# Reading a Binding Surface, One Mutation at a Time

The surface at issue is a patch of neighboring strands on a small bacterial domain, with a greasy area at one end and a charged area at the other. The target is a DOMON-like domain-containing protein from unclassified Gammaproteobacteria. The binder is a minibinder of 63 residues that covers the patch with its second and third helices and the loop that follows them.

Target sequence: MQIASLQPHPDTPCSAVKAIQVLLRFRPDGALLLDYRIEGDMVALRIPDPVPPARVDGLWQHTCLEAFVMAGEGPGYREFNLSPSGAWQAYDFRGYRDGGEPAAIALSPSLCGRSPQACSLAVALSPLPPGPVLRLGLSAVIEETNGRLSYWALRHPSGRPDFHYTGAFALTLEQLA

Starting binder sequence: MTQEEKDKIELEKLAGKFKKLIKDGSKEAREEAVKLFDTVPQKFEVAIANLLMESGLFNGYQN

Here is the predicted structure of the unmutated complex.
Amino acid sequence: MQIASLQPHPDTPCSAVKAIQVLLRFRPDGALLLDYRIEGDMVALRIPDPVPPARVDGLWQHTCLEAFVMAGEGPGYREFNLSPSGAWQAYDFRGYRDGGEPAAIALSPSLCGRSPQACSLAVALSPLPPGPVLRLGLSAVIEETNGRLSYWALRHPSGRPDFHYTGAFALTLEQLA
Amino acid sequence: MTQEEKDKIELEKLAGKFKKLIKDGSKEAREEAVKLFDTVPQKFEVAIANLLMESGLFNGYQN
């Protein structure tokens, strides 16, 4: 179990958000549990209202939590987009931005929590790619009420926000057998 | 007692166990918290995860 903090891209500061943290752990059945917490002034943010769980494209145009899962050295990876509304999508890539077809999976509904000071989302990622090692990118798009977007990630290896660079997949996890 | 009231009491007891481990803060206490988290019912997961994140004890990544 570990907790990682996301950093805003220097070109897209957002003073309304104090911190974005993600608690990560493997469940005994092998699923990867992610618990995201956005801490800050929630009235300054545009957080999508709850909807029935469904797959939806384009979630990154609004406040959206994301995970990128790569087996070993790739080059393929899966992108998960997780809305605080409960809408989600997953895309499979053969390499850097190569592909992006909807992944043939189903996620269990996420658990969401809200207060004036925080927005929380918990999700179990399954299935994961096989192999002893995973590389993870964790990121978020945060929309303010004025429509301004900020881009948050474990690491920003390029001069522009780009969550798909493998240098942004900054977390290495050992999978349980 | 309502189910909501029963759940609140159960969560308070569970959170109390985690708060004791957080206050200890030792390697052994952190390892015990990891094991204890595997037993947390799904309905309480977010509340306990938030408690652990607020503690500052489990930060594993620095950029």
């Amino acid at each position: 179990m570990q907790i990682a903090s996301l950093q805003p891209h220097p070109d897209t500061p957002c003073s309304a958000v104090k911190a974005i943290q993600v608690l990560l752990r493997f469940r005994p059945d092998g699923a990867l549990l992610l618990d995201y917490r956005i801490e800050g002034d929630m009235v300054a943010l545009r957080i999508p209202d709850p909807v029935p769980p469904a797959r939806v494209d384009g979630l990154w145009q609004h406040t959206c939590l994301e995970a990128f899962v790569m087996a070993g050295e790739g080059p393929g990876y899966r992108e998960f987009n997780l809305s605080p509304s409960g809408a989600w999508q997953a895309y499979d890539f053969r390499g850097y931005r190569d592909g992006g077809e909807p992944a043939a999976i189903a996620l269990s509904p996420s658990l969401c929590g809200r207060s004036p000071q925080a927005c929380s989302l918990a999700v179990a990622l399954s299935p994961l790619p096989p192999g002893p090692v995973l590389r993870l990118g964790l990121s978020a798009v945060i929309e303010e009420t004025n429509g301004r977007l900020s881009y948050w990630a474990l690491r920003h290896p390029s001069g522009r926000p780009d969550f798909h660079y493998t240098g942004a997949f900054a977390l290495t996890l050992e999978q349980l057998a | 007692m309502t189910q909501e009231e029963k759940d609140k009491i159960e969560l308070e007891k569970l959170a109390g166990k985690f708060k004791k481990l957080i206050k200890d803060g030792s390697k052994e206490a952190r390892e015990e918290a990891v094991k204890l988290f595997d037993t947390v019912p799904q309905k309480f997961e977010v509340a306990i995860a938030n408690l652990l994140m607020e503690s500052g004890l489990f930060n594993g990544y620095q950029n």

The target's M1, I3 and L23 form the greasy area. R25, R27 and R37 supply positive charge, D35 sits among them as a lone acid, and S120 offers a small polar contact. On the binder, F37, L52, M53 and F58 cover the greasy side, while N50 and E54 reach R37.

Structures and effects alike are computed by a structure prediction model, not measured. Each candidate is built on the baseline, the best design so far.

## 1. E54L, F58V, N63Y

The first candidate carries three mutations. In helix 3, E54 forms a salt bridge with the target's R37. In the loop beyond, F58 packs on target M1 and I3 and pairs with I3 backbone to backbone, while N63 has no lasting contact.

Under E54L, F58V and N63Y, predicted affinity for the target goes down sharply, and the baseline stands. The model does not settle on a trustworthy placement, so no new contacts can be read. Leucine cannot replace the charge pairing of E54, which may contribute, but the mutations are not separated.

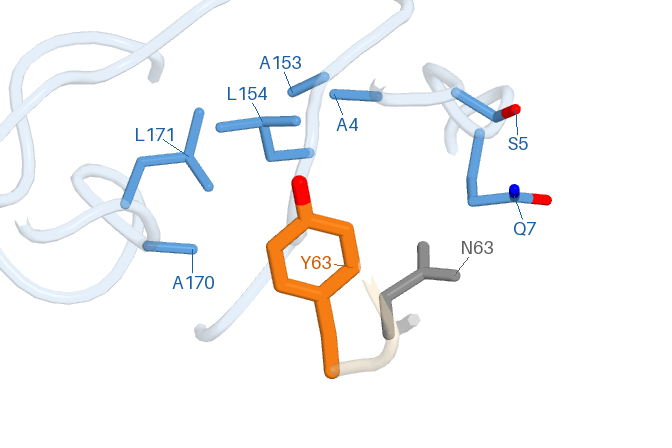
Close-up of N63Y, with the old side chain in gray, the new one in orange and target residues including A4, L154 and L171 in blue. Only one of the repeated predictions is pictured each time, with dashes for its possible hydrogen bonds; the text goes by what most predictions agree on, which may be fewer bonds.

## 2. L52E

L52, in helix 3, packs on the target's M1 and L23. The single mutation L52E puts an acid there.

The L52E variant is predicted to be strongly destabilizing for binding, so L52 stays. No reliable pose emerges. The likely reason is that a charged side chain is a poor partner for greasy M1 and L23.

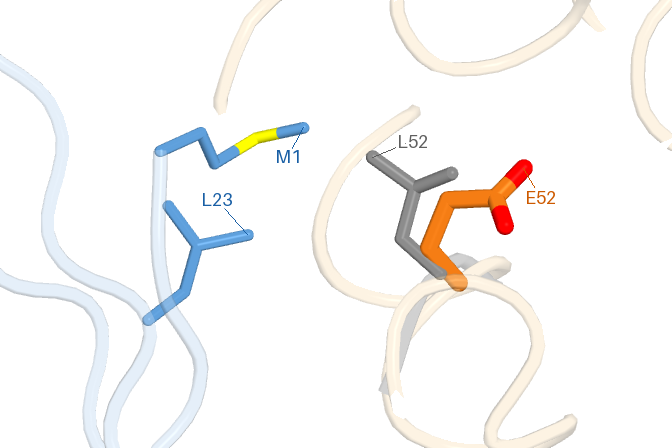
Close-up of L52E beside target residues M1 and L23.

## 3. F37E, F58T, G60T

F37, in helix 2, packs on target M1, L23 and R25. F58 covers M1 and I3, and G60, in the same loop, only grazes Q2 and I3. The candidate combines F37E, F58T and G60T.

For this trio, the predicted direction of binding is steeply downward, and the baseline is unchanged. The binder's position is again uncertain. Both phenylalanines give way to polar residues, which probably weakens the greasy contact, though the share of each mutation is unknown.

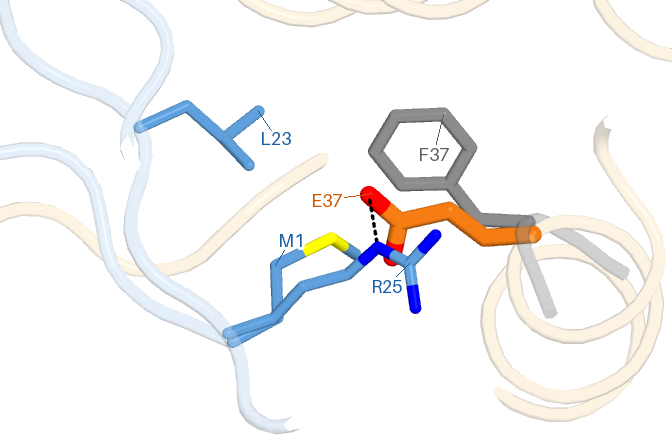
Close-up of F37E beside target residues M1, L23 and R25.

## 4. N50D, F58I, N63Q

N50, in helix 3, packs on the target's R37 and hydrogen-bonds to S120. This candidate pairs N50D with F58I, at the loop position over M1 and I3, and N63Q, at the loosely placed end of the chain.

The N50D, F58I, N63Q form of the binder is predicted to grip the target less tightly, and it is set aside. Here the pose is readable. D50 keeps both contacts, and I58 still packs on M1 and I3 but loses the backbone pairing. Q63 makes only slight contact with R155. Elsewhere, the binder's E45 gains a salt bridge with R27, while L52 no longer packs on L23. These mixed changes do not single out a cause.

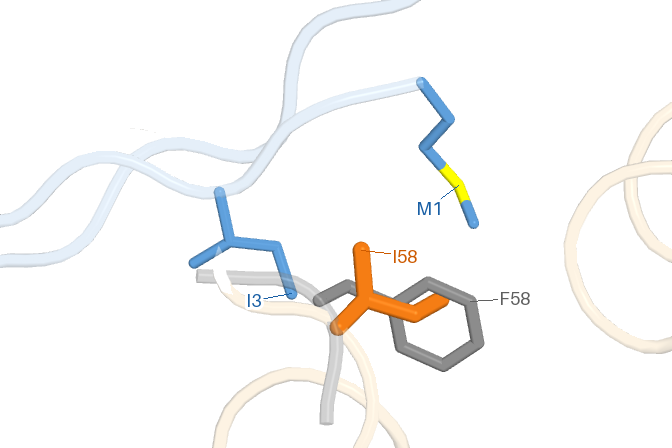
Close-up of F58I beside target residues M1 and I3.

## 5. N50E, L52K, E54K

Three helix 3 positions change together: N50E, at the contact with R37 and S120; L52K, over M1 and L23; and E54K, at the salt bridge with R37.

Predicted affinity of the binder following N50E, L52K and E54K, with the baseline as reference, decreases greatly. The baseline remains, and the variant has no dependable pose. K54 would set positive charge against positive R37, a plausible part of the problem, but the trio cannot be untangled.

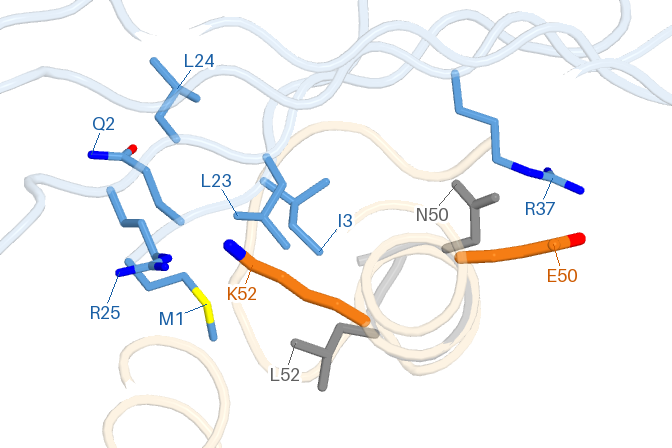
Close-up of N50E and L52K, with the variant laid onto the earlier design's pose, near target residues including M1, L23 and R37.

## 6. M53R

M53 sits centrally in helix 3, packing on the target's I3, Q21, V22, L23, D35 and R37. M53R is made alone.

Of the two, the baseline and the M53R variant, the better predicted binder is the baseline, by a wide margin. M53 is kept. The variant's contacts cannot be assigned with confidence. A long, charged arginine probably sits badly among I3, V22 and L23.

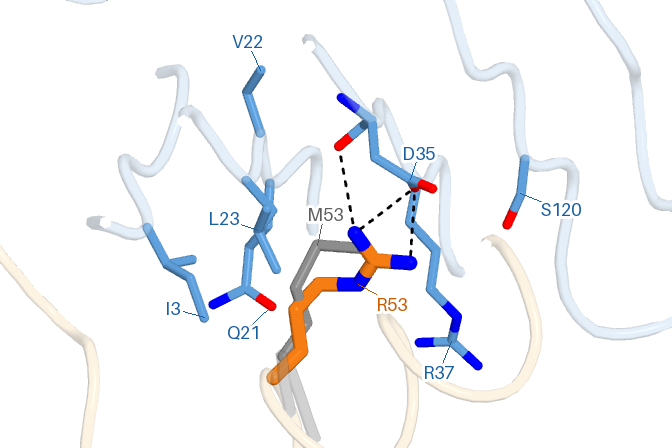
Close-up of M53R beside target residues including I3, V22, L23, D35 and R37.

## 7. E45L, F58V, Y61H

E45, in helix 3, lies close to the target's D35, acid against acid. F58 covers M1 and I3. Y61, in the loop, packs on A4, L154, A170 and L171. The mutations are E45L, F58V and Y61H.

Under this combination, predicted affinity for the target falls steeply, and none of the three is carried forward. The model gives no pose worth interpreting. V58 is smaller than phenylalanine and may cover M1 and I3 less well, but the other two mutations could matter as much.

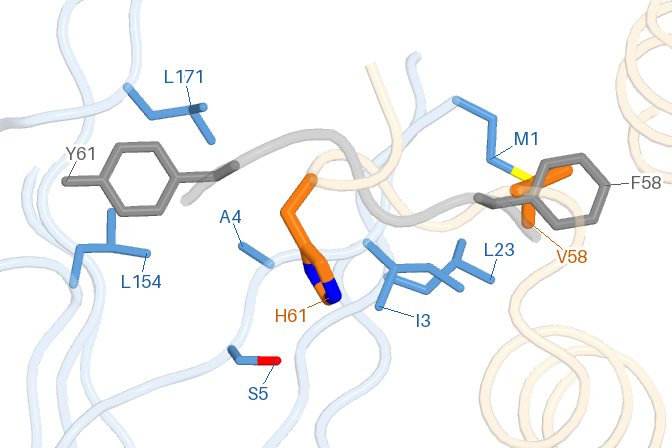
Close-up of Y61H and F58V, with the variant laid onto the earlier design's pose, near target residues including M1, I3, A4 and L171.

## 8. E45F, M53W, Y61I

This candidate replaces the acid near D35 with E45F, the central methionine with M53W, and the loop tyrosine over A4 and L171 with Y61I.

The triple variant is predicted to be strongly destabilizing for binding, and the baseline holds. Its placement is too uncertain to show new contacts. Tryptophan is much bulkier than methionine and may not fit the central site, although the mutations were not tested apart.

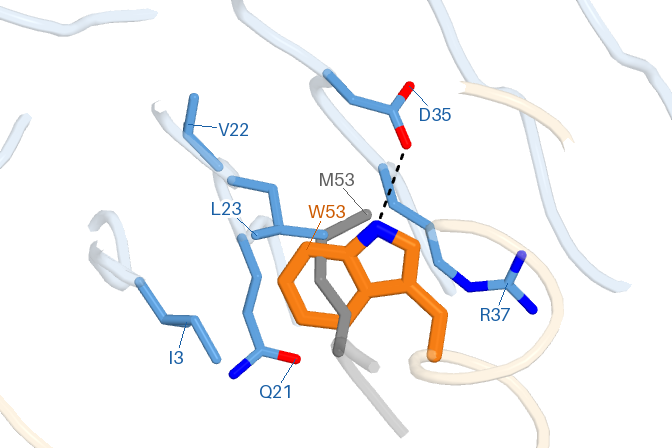
Close-up of M53W beside target residues including I3, V22, L23, D35 and R37.

## 9. Q42V, V46S, Y61M

Q42, at the start of helix 3, packs on the target's L111. V46, one turn on, lightly touches D35, L111, S120 and A122. Y61 packs on A4, L154, A170 and L171. The mutations are Q42V, V46S and Y61M.

For this trio, the predicted direction of binding is upward, and all three mutations enter the baseline. The binder shifts on the target. V42 just grazes R27, S46 hydrogen-bonds to D35, and M61 has no lasting contact. E45 now forms salt bridges with R25 and R27 instead of crowding D35, and A49 packs on L23. N50 and L52 give up their packing on R37 and L23. Serine's polar match to D35 may help, but credit belongs to the group.

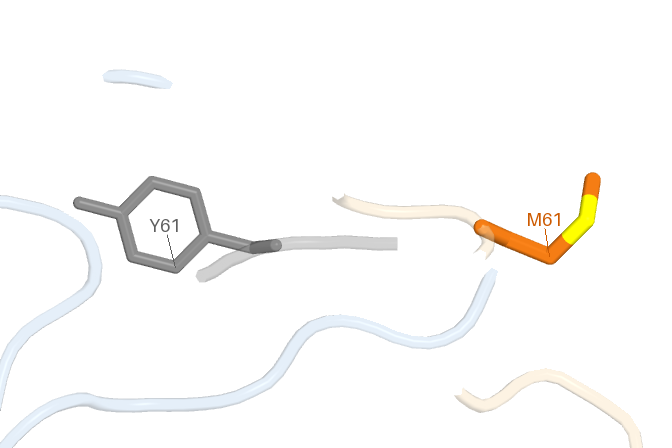
Close-up of Y61M, with the old binder laid onto the new pose and no target residue close enough to be drawn.

## 10. M61Y

M61, in the loop, has no lasting contact in the new baseline. M61Y restores the original tyrosine by itself.

The M61Y form of the binder is predicted to grip the target far less tightly, so M61 stays. Yet Y61 packs on the target's A4, L154, A170 and L171 and pairs with I3 through its backbone. L52 again packs on L23, and F58 and G60 gain backbone bonds to I3, while E45 leaves L33. The contacts do not explain so large a drop.

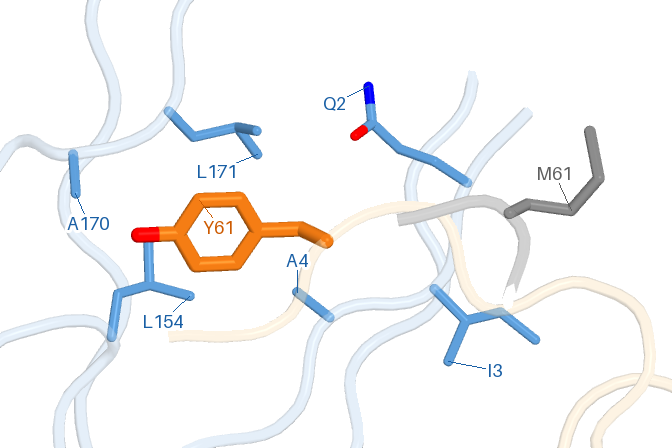
Close-up of M61Y, with the old binder laid onto the new pose, near target residues including I3, A4, L154 and L171.

## 11. S46V

S46 hydrogen-bonds to the target's D35. S46V returns this one position to valine.

Predicted affinity following S46V, with the baseline as reference, decreases greatly, and serine is retained. V46 packs on L111 instead. E45 again lies near D35, like charge to like, and loses its salt bridge with R27, while A49 leaves L23. Valine's side chain cannot hydrogen-bond to D35, which probably accounts for part of the loss.

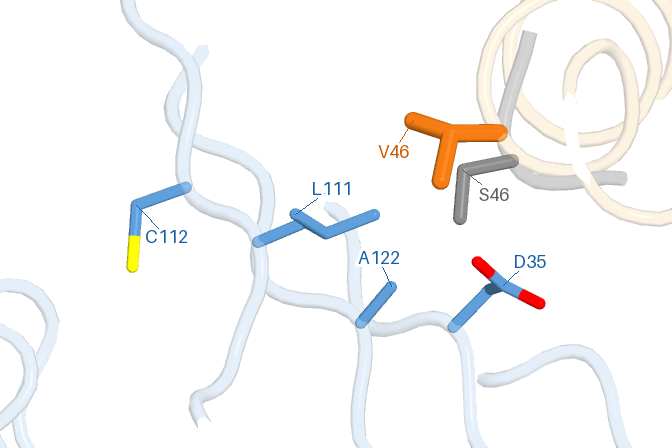
Close-up of S46V beside target residues D35, L111, C112 and A122.

## 12. F37Y

F37 packs on the target's M1, L23 and R25, and its backbone hydrogen-bonds to R25. F37Y adds a hydroxyl to the ring.

Of the two, the baseline and the F37Y variant, the better predicted binder is the variant, and Y37 joins the baseline. The ring keeps its packing on M1, L23 and R25. The backbone bond to R25 passes to neighboring D38, and N50 gains a hydrogen bond to D35. That added polar contact may help, while the aromatic cover is preserved.

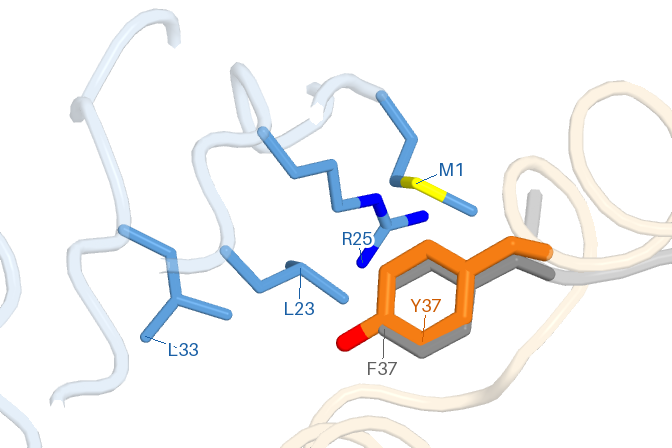
Close-up of F37Y beside target residues M1, L23, R25 and L33.

## 13. M61Y

M61Y is tried again, now with Y37 present. M61 only brushes the target's I3.

Under M61Y, predicted affinity for the target goes down, and methionine stays. Y61 touches I3 just as lightly, so its own contact says little. The listed loss is elsewhere: N50 no longer hydrogen-bonds to D35, which may be part of the reason.

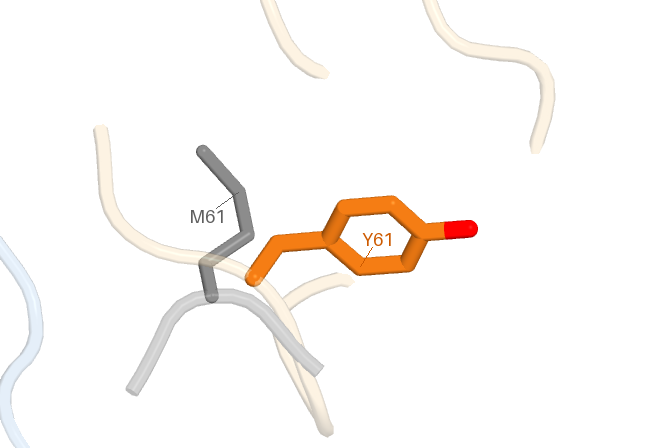
Close-up of M61Y, with no target residue close enough to be drawn.

## 14. S46R, A49L, Q62E

S46 bonds to the target's D35, A49 packs on L23 and D35, and Q62, in the loop, packs on and hydrogen-bonds to S5. The candidate combines S46R, A49L and Q62E.

This variant is predicted to be strongly destabilizing for binding, and the baseline is untouched. No pose can be trusted. Two larger side chains in helix 3 may crowd the target, but the effect cannot be divided among the mutations.

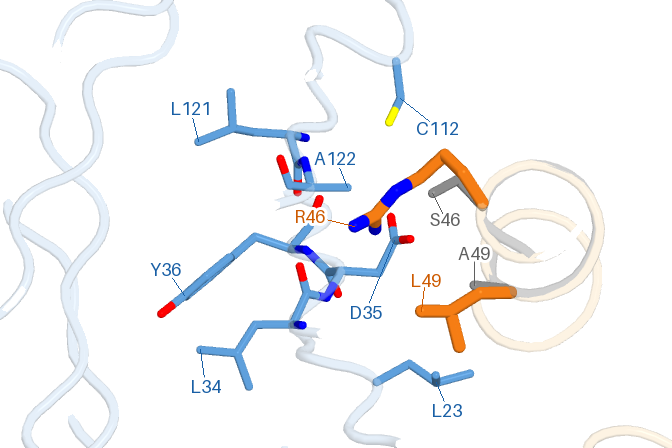
Close-up of S46R and A49L, with the variant laid onto the earlier design's pose, near target residues including L23, D35 and A122.

## 15. E45W, S46P, E54K

E45 holds salt bridges with the target's R25 and R27 and packs on L33. S46 bonds to D35, and E54 packs on R37. The mutations are E45W, S46P and E54K.

For this set, the predicted direction of binding is steeply downward, and nothing is carried forward. The interface cannot be resolved. Proline tends to disrupt a helix, so P46 may disturb helix 3, though W45 and K54 are equally open to suspicion.

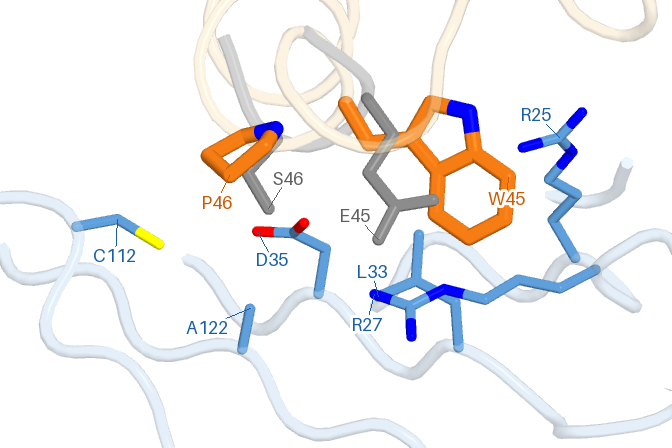
Close-up of E45W and S46P, with the variant laid onto the earlier design's pose, near target residues including R25, R27 and D35.

## 16. V42Y, E45G, N50Q

V42 merely grazes the target's R27. E45 bridges R25 and R27 and packs on L33, and N50 hydrogen-bonds to D35 and S120. The candidate joins V42Y, E45G and N50Q.

The V42Y, E45G, N50Q form is predicted to grip the target more tightly, and it becomes the baseline. Y42 packs on R25, R27, P28 and L33, and its side chain bonds to the backbone of F26. G45 barely meets R25, so the salt bridges are gone. Q50 bonds to R37 and the backbone of Y36 and packs on S120. Tyrosine's broad ring may offset the lost charge pairs, but the three mutations share the result.

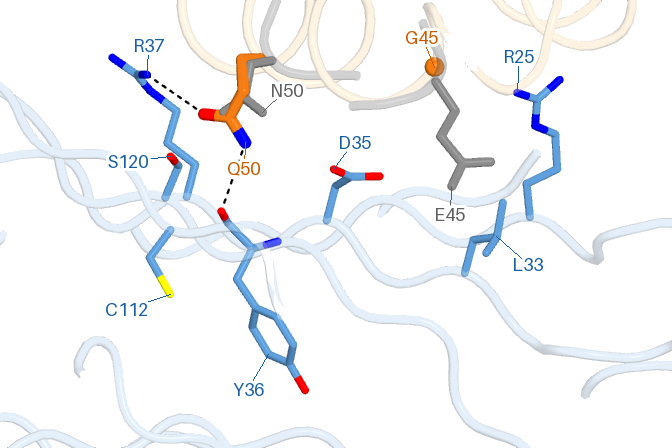
Close-up of N50Q and E45G near target residues including R25, D35, Y36, R37 and S120.

## 17. S46V

S46V is tested once more, now beside Y42, G45 and Q50. S46 still hydrogen-bonds to the target's D35.

Predicted affinity following S46V, with the baseline as reference, decreases greatly, so serine remains. V46 packs on L111 and A122 but loses the bond to D35. As before, greasy contact seems a poor substitute for that polar one.

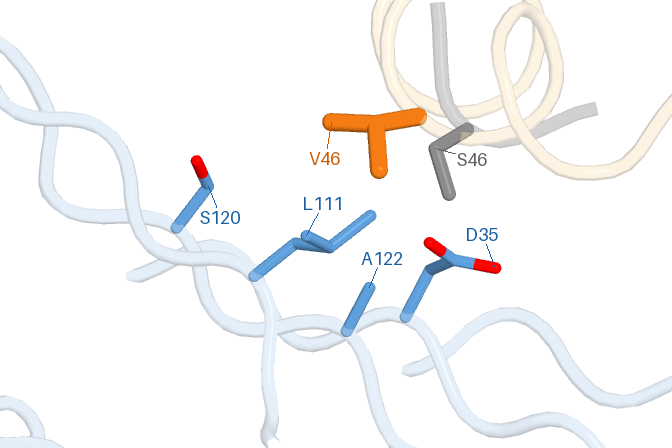
Close-up of S46V beside target residues D35, L111, S120 and A122.

## The final design

The overall best is the candidate that joined V42Y, E45G and N50Q. Relative to the starting binder it carries F37Y, Q42Y, E45G, V46S, N50Q and Y61M, and its predicted binding is far stronger.

Final binder sequence: MTQEEKDKIELEKLAGKFKKLIKDGSKEAREEAVKLYDTVPYKFGSAIAQLLMESGLFNGMQN

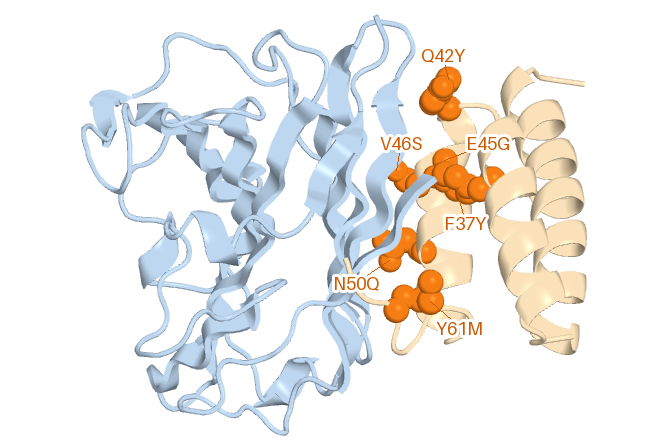
The whole final complex, with the target in pale blue, the binder in pale orange and the side chains that differ from the start as orange spheres.

## What this target wants from a binder

The predictions favor a greasy, aromatic cover over the target's M1, I3 and L23. Position 37 wants an aromatic ring, with tyrosine preferred to phenylalanine. Position 53 wants methionine: arginine alone is heavily penalized, and tryptophan appears only in a failed group. L52 should not become glutamate, and lysine also fared badly in company. F58 is best left alone, since every group that replaced it lost ground.

Around D35, the clearest lesson is serine at position 46. Valine alone is strongly disfavored there in two backgrounds, while arginine and proline failed only within groups. A49 is a sensible residue to keep small, though leucine was never tested by itself.

Near the arginines, tyrosine at 42, glycine at 45 and glutamine at 50 work as a set, and their separate values are unknown. Acids at 50 appeared only in weaker groups. E54, facing R37, is worth keeping, because lysine and leucine there came only with large losses. At 61, methionine is favored over tyrosine in both direct comparisons, for reasons the contacts leave unclear.

What to avoid, then, is charge against the greasy patch, loss of the polar partner for D35, and the assumption that more contacts mean stronger predicted binding.